Client: The target is a PilZ domain-containing protein from Geobacteraceae: MQEKRSFSRVGFRVSALVQSEDVVLKGEVRDLSLHGLYLETDQQIPIGAPVEVTIYLTDTEDPVVINVSGSVARSMPGGIGCIFEKMDVESFAHLRSVISYQGGDESKVMAEFAAFAAAKSHHV

The starting nanobody, numbered sequentially along its chain, is: QVQLQESGGGLVQPGSSLRLSCAASGFSLEDNYMHWVRQAPGKGPEWVSSISGGRGITNYATSVKGRFSISRDNPSKTLYLQMNSLRPEDSAVYYCARLFIDLTGPPPTLLIYRGQGTQVTVSS

Consultant: Every structure and every effect on binding described here comes from computation, not from experiment.

Client: The first candidate is Thr109Trp, in the binder's CDR3. How does it fare?

Consultant: Thr109 rests against target Lys120. With tryptophan there, predicted affinity falls sharply. The nanobody can no longer be placed reliably on the target, perhaps because the bulky indole does not fit where a small threonine does.

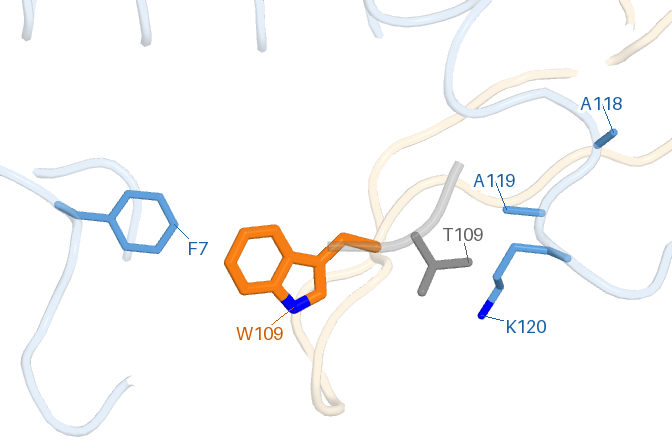
Thr109Trp, with the old side chain in gray, the new one in orange, and target Phe7, Ala118, Ala119 and Lys120 in blue. Throughout, dashed lines are the polar contacts of just the one model drawn; the text follows the consensus of the predictions, so the two can differ.

Client: What about Leu111Arg, two residues along?

Consultant: Leu111 only grazes target Lys86. The mutation is predicted to weaken binding greatly, and no dependable binding mode emerges. A positive charge beside that lysine may be repelled.

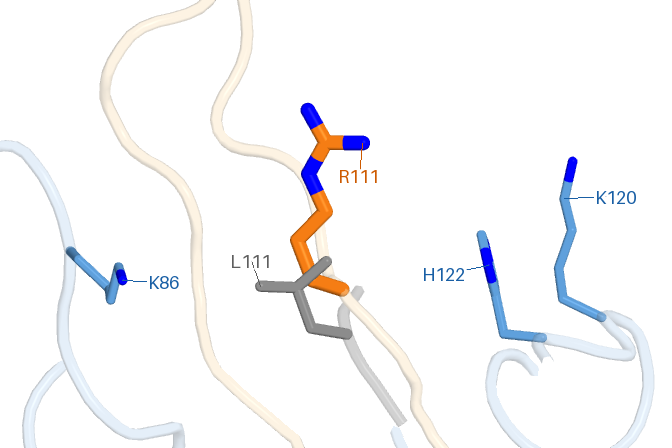
Binder mutation Leu111Arg with target Lys86, Lys120 and His122.

Client: And Tyr113Asn, at the end of CDR3?

Consultant: The binder's Tyr113 hydrogen-bonds to target Lys86 and lies against His122. This candidate is a poorer predicted binder. Its placement is uncertain, but asparagine is probably too short to do both jobs of the tyrosine.

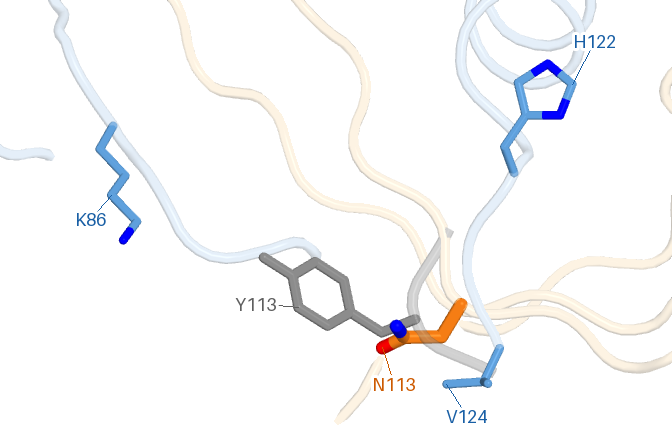
Tyr113Asn shown with the target's Lys86, His122 and Val124.

Client: What does Ile101Val do, earlier in CDR3?

Consultant: Ile101 makes a backbone hydrogen bond with target Met87 and touches a hydrophobic patch formed by the target's Val89, Phe92 and Phe116. Predicted affinity rises, and this candidate becomes the parent. Valine retains all but the Phe116 contact, while binder Leu103 now reaches target Phe92 and binder Leu110 reaches target Ala119. Trimming one carbon may let the loop settle closer.

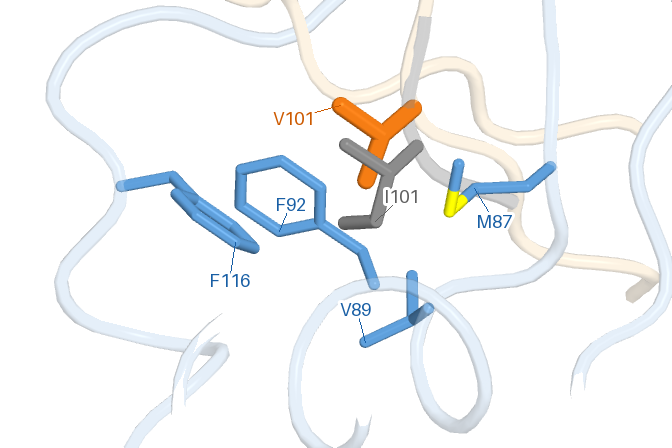
Ile101Val among target Met87, Val89, Phe92 and Phe116.

Client: With Val101 carried forward, what happens with Tyr113Pro?

Consultant: In this parent, the tyrosine leans on target His122 and Val124. Proline is predicted to destabilize the complex. It makes no lasting contact, binder Val2 and Leu4 lose target Val124, and binder Leu110 shifts from target Ala119 to Ala117. Together with the asparagine result, this suggests that the aromatic ring helps hold the target's C-terminal end.

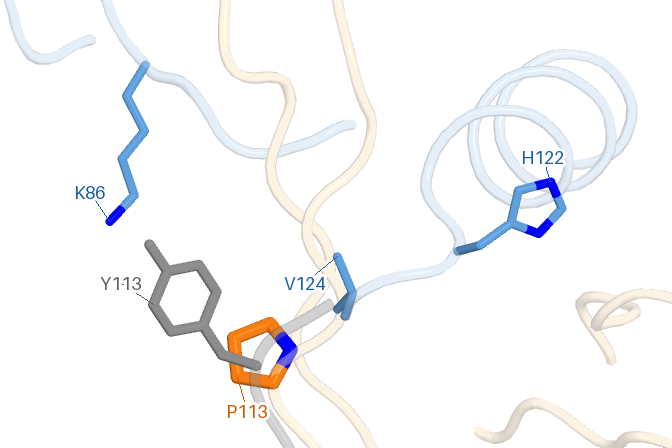
Tyr113Pro alongside target Lys86, His122 and Val124.

Client: How does Leu111His compare with the parent?

Consultant: Leu111 now sits against two target lysines, Lys86 and Lys120. The candidate is expected to be a much weaker binder and has no well-defined position on the target. Leucine plausibly suits the hydrocarbon stems of the lysines better than a polar ring does.

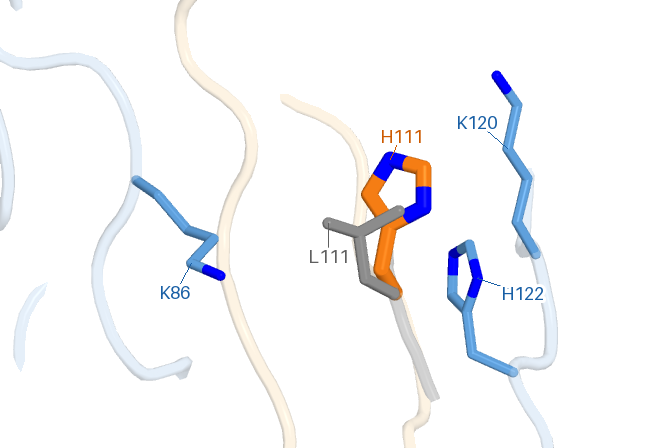
Leu111His overlaid on the parent's pose, with target Lys86, Lys120 and His122.

Client: And Leu111Arg, this time in the Val101 parent?

Consultant: The leucine being replaced touches those same two lysines. Predicted affinity again falls steeply, leaving no trustworthy arrangement to inspect. Both arginine and histidine bring polarity to a spot that appears to prefer a nonpolar side chain, and arginine may add charge repulsion.

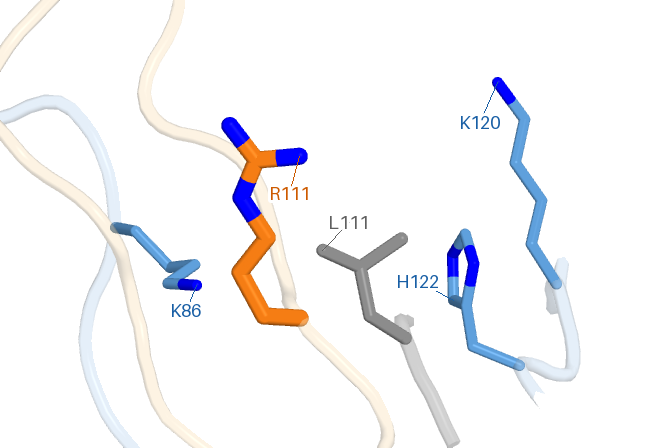
Leu111Arg superimposed on the parent's pose, with target Lys86, Lys120 and His122.

Client: What about Leu99Trp, near the start of CDR3?

Consultant: Leu99 pairs its backbone with target Val89 and nestles against that valine and target Phe113. Tryptophan is predicted to destabilize the complex severely. No clear binding mode remains, so crowding between those residues is only a likely explanation.

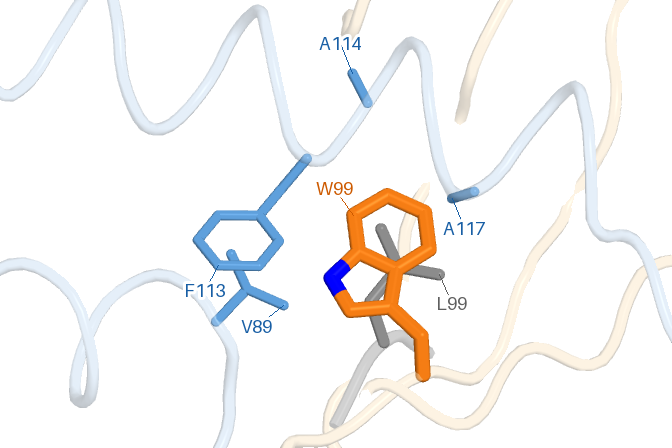
Leu99Trp with target Val89, Phe113, Ala114 and Ala117.

Client: How does Val101Trp turn out?

Consultant: Val101 has the backbone bond to target Met87 and contacts the target's Val89 and Phe92. The candidate is a poorer predicted binder. Tryptophan preserves those interactions, but binder Leu103 loses target Phe92, binder Leu111 loses target Lys120, and binder Arg114 loses a hydrogen bond to target His123. The extra bulk seems to displace the rest of the loop, consistent with valine also outperforming isoleucine.

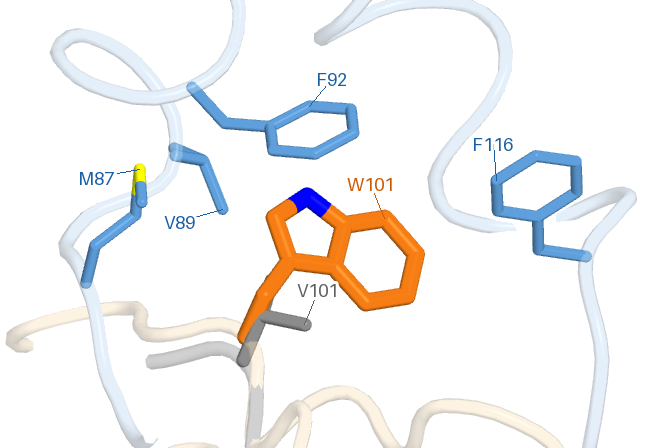
Val101Trp amid the target's Met87, Val89, Phe92 and Phe116.

Client: Back at position 99, what does Leu99Asn do?

Consultant: It replaces the leucine lying against target Val89 and Phe113. Predicted affinity falls a long way, and the docking becomes uncertain. Asparagine is close to leucine in size but polar, whereas tryptophan is hydrophobic but large, so this position probably needs both moderate size and nonpolar character.

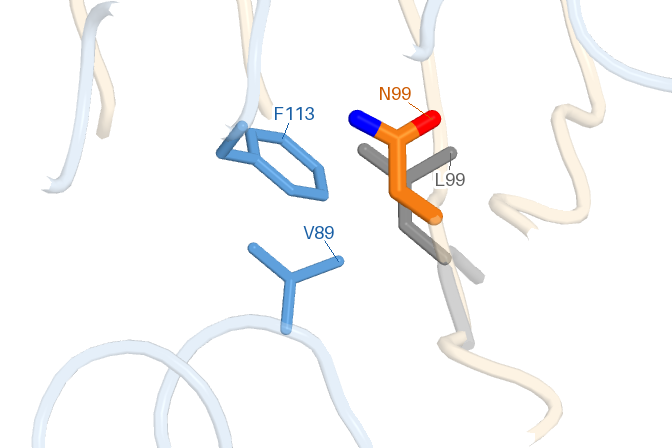
Leu99Asn beside target Val89 and Phe113.

Client: Moving to CDR1, what about His35Ala?

Consultant: His35 makes only glancing contact with target Met110. The alanine candidate is a far poorer predicted binder, with no convincing placement. So faint a contact does not explain the loss. The histidine might instead support the nanobody's own binding surface.

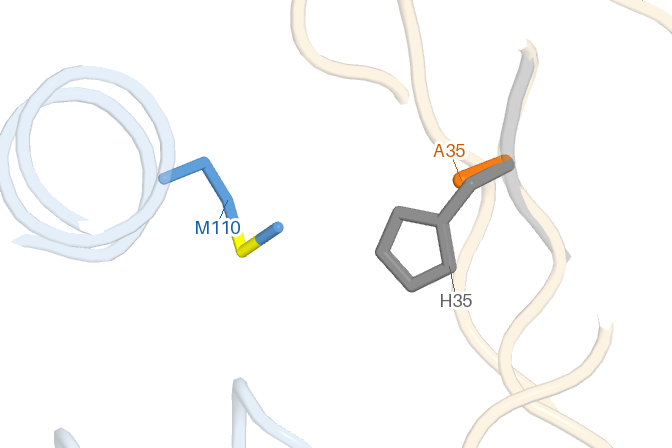
His35Ala laid onto the parent's pose, with target Met110.

Client: What is the effect of Ile112Tyr, in CDR3?

Consultant: Ile112 touches target Ala119 and forms backbone hydrogen bonds with the target's Lys120 and His122. The mutation is predicted to weaken binding. Tyrosine keeps those bonds but lies against target Ser121 instead. Binder Arg114 loses its hold on target His123, which binder Gln116 now touches, and binder Asn59 gains a hydrogen bond to target Glu106. The larger ring may shift the target's terminal strand unfavorably.

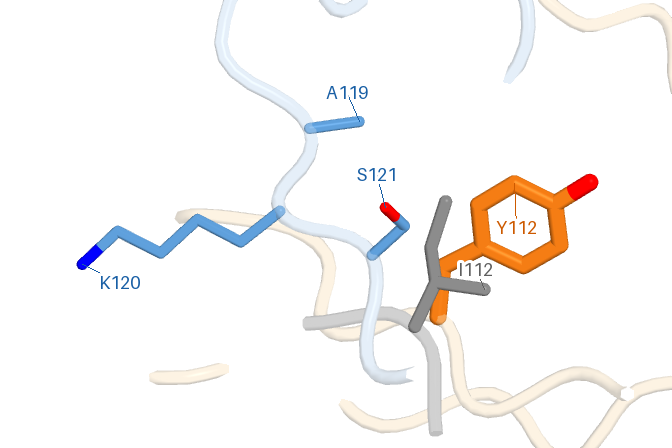
Ile112Tyr with target Ala119, Lys120 and Ser121.

Client: And Leu103Arg, in the same loop?

Consultant: Leu103 contacts target Phe84, Glu85 and Phe92, and its backbone bonds to that of Glu85. This candidate is expected to be a far weaker binder, and its orientation on the target is unresolved. Despite the nearby glutamate, putting a charge against two phenylalanines is probably costly.

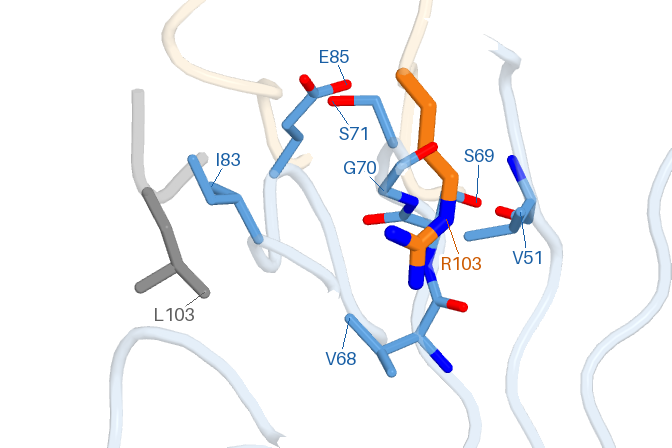
Leu103Arg overlaid on the parent's pose, with target residues including Val51, Val68, Ile83 and Glu85.

Client: How about Arg55Ser, in CDR2?

Consultant: Arg55 lies against target Asp62 and forms a salt bridge with it. Serine is predicted to strengthen binding, so this candidate is the new parent. Ser55 has no persistent target contact. Binder Thr109 gains contact with target Ala119, and binder Gln116 forms a backbone hydrogen bond to target His123 as binder Arg114 lets go of it. The contacts do not clearly explain the gain, though releasing the salt bridge may let the main interface seat better.

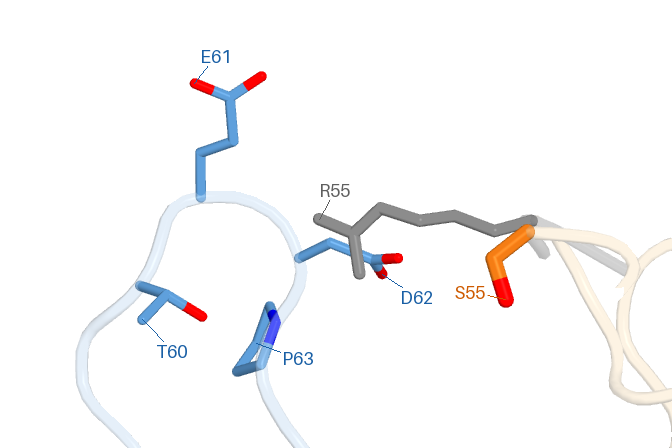
Arg55Ser with target Thr60, Glu61, Asp62 and Pro63.

Client: With Val101 and Ser55 in place, what does Asn59Glu do?

Consultant: Asn59, also in CDR2, rests on Ser107 in a target loop. The mutation is predicted to stabilize the complex and joins the parent. Glu59 only brushes target Ser107, Lys108 and Val109, but in the binder's framework Val37 now meets target Phe113, and Trp47 meets target Val109. Attraction to Lys108 may draw these surfaces together, although no salt bridge appears.

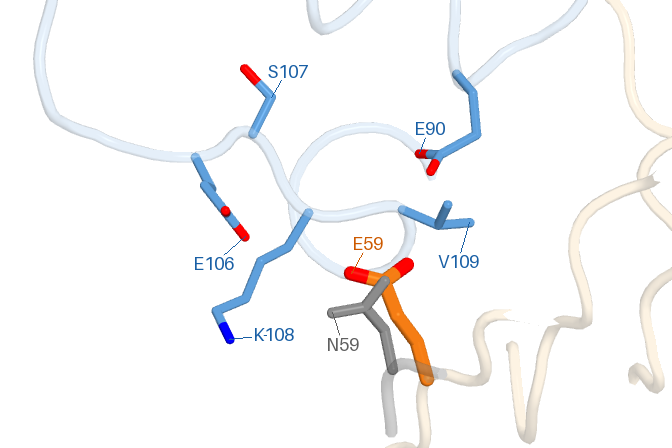
Asn59Glu with target Glu90, Glu106, Ser107, Lys108 and Val109.

Client: What happens with His35Leu on that parent?

Consultant: Here the CDR1 histidine sits against target Val109. Leucine is predicted to weaken binding drastically, and no reliable complex emerges. Since neither small alanine nor larger leucine can stand in, histidine's ring shape or hydrogen bonding probably matters.

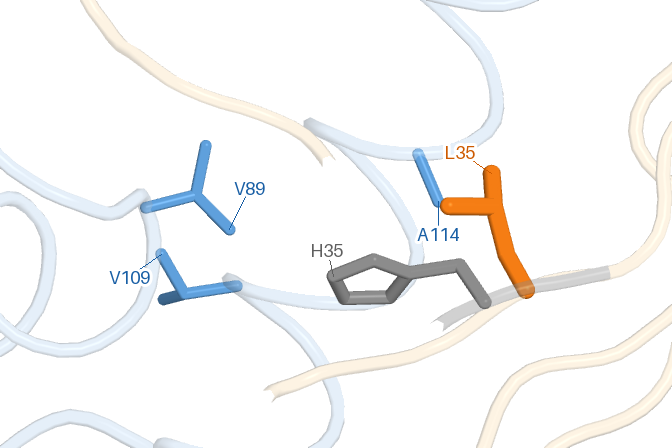
His35Leu with target Val89, Val109 and Ala114.

Client: Which candidate is best overall?

Consultant: The one combining Ile101Val, Arg55Ser and Asn59Glu. It is a far better predicted binder than the starting nanobody, with moderate confidence in its modelled interface. Its sequence is: QVQLQESGGGLVQPGSSLRLSCAASGFSLEDNYMHWVRQAPGKGPEWVSSISGGSGITEYATSVKGRFSISRDNPSKTLYLQMNSLRPEDSAVYYCARLFVDLTGPPPTLLIYRGQGTQVTVSS

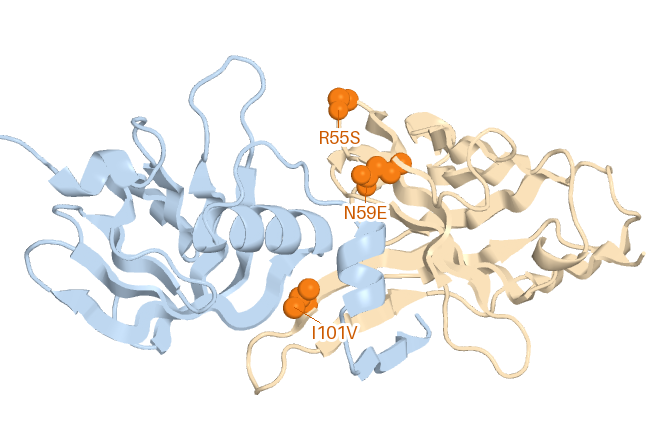
The whole final complex, with the target in pale blue, the binder in pale orange, and the side chains of binder Ser55, Glu59 and Val101 as orange spheres.

Client: So what does this target want from a binder?

Consultant: The predictions favor a CDR3 that pairs its backbone with two stretches of the target. Binder residues 99, 101 and 103 bond to target Val89, Met87 and Glu85, while binder residues 110, 112 and 114 run along target Ala118 to Val124.

Compact hydrophobic side chains cover the target's Phe84, Val89, Phe92, Phe113 and Phe116. Among those tried, the preferred binder residues are leucine at 99 and 103 and valine at 101. Toward the target's C-terminal end, the predictions favor leucine at binder position 111, isoleucine at 112 and tyrosine at 113, with a small residue such as threonine at 109.

Outside CDR3, the binder's Val37, Pro45 and Trp47 gather around target Phe113. Histidine is favored at binder position 35, serine over arginine at 55, and glutamate over asparagine at 59.

The changes to avoid in the binder are tryptophan at 99, 101 or 109, tyrosine at 112, polar or positively charged replacements for the leucines at 99, 103 and 111, and loss of the ring at 35 or 113. Predicted affinity here seems to depend on a close fit along the paired backbones, with little room for added bulk.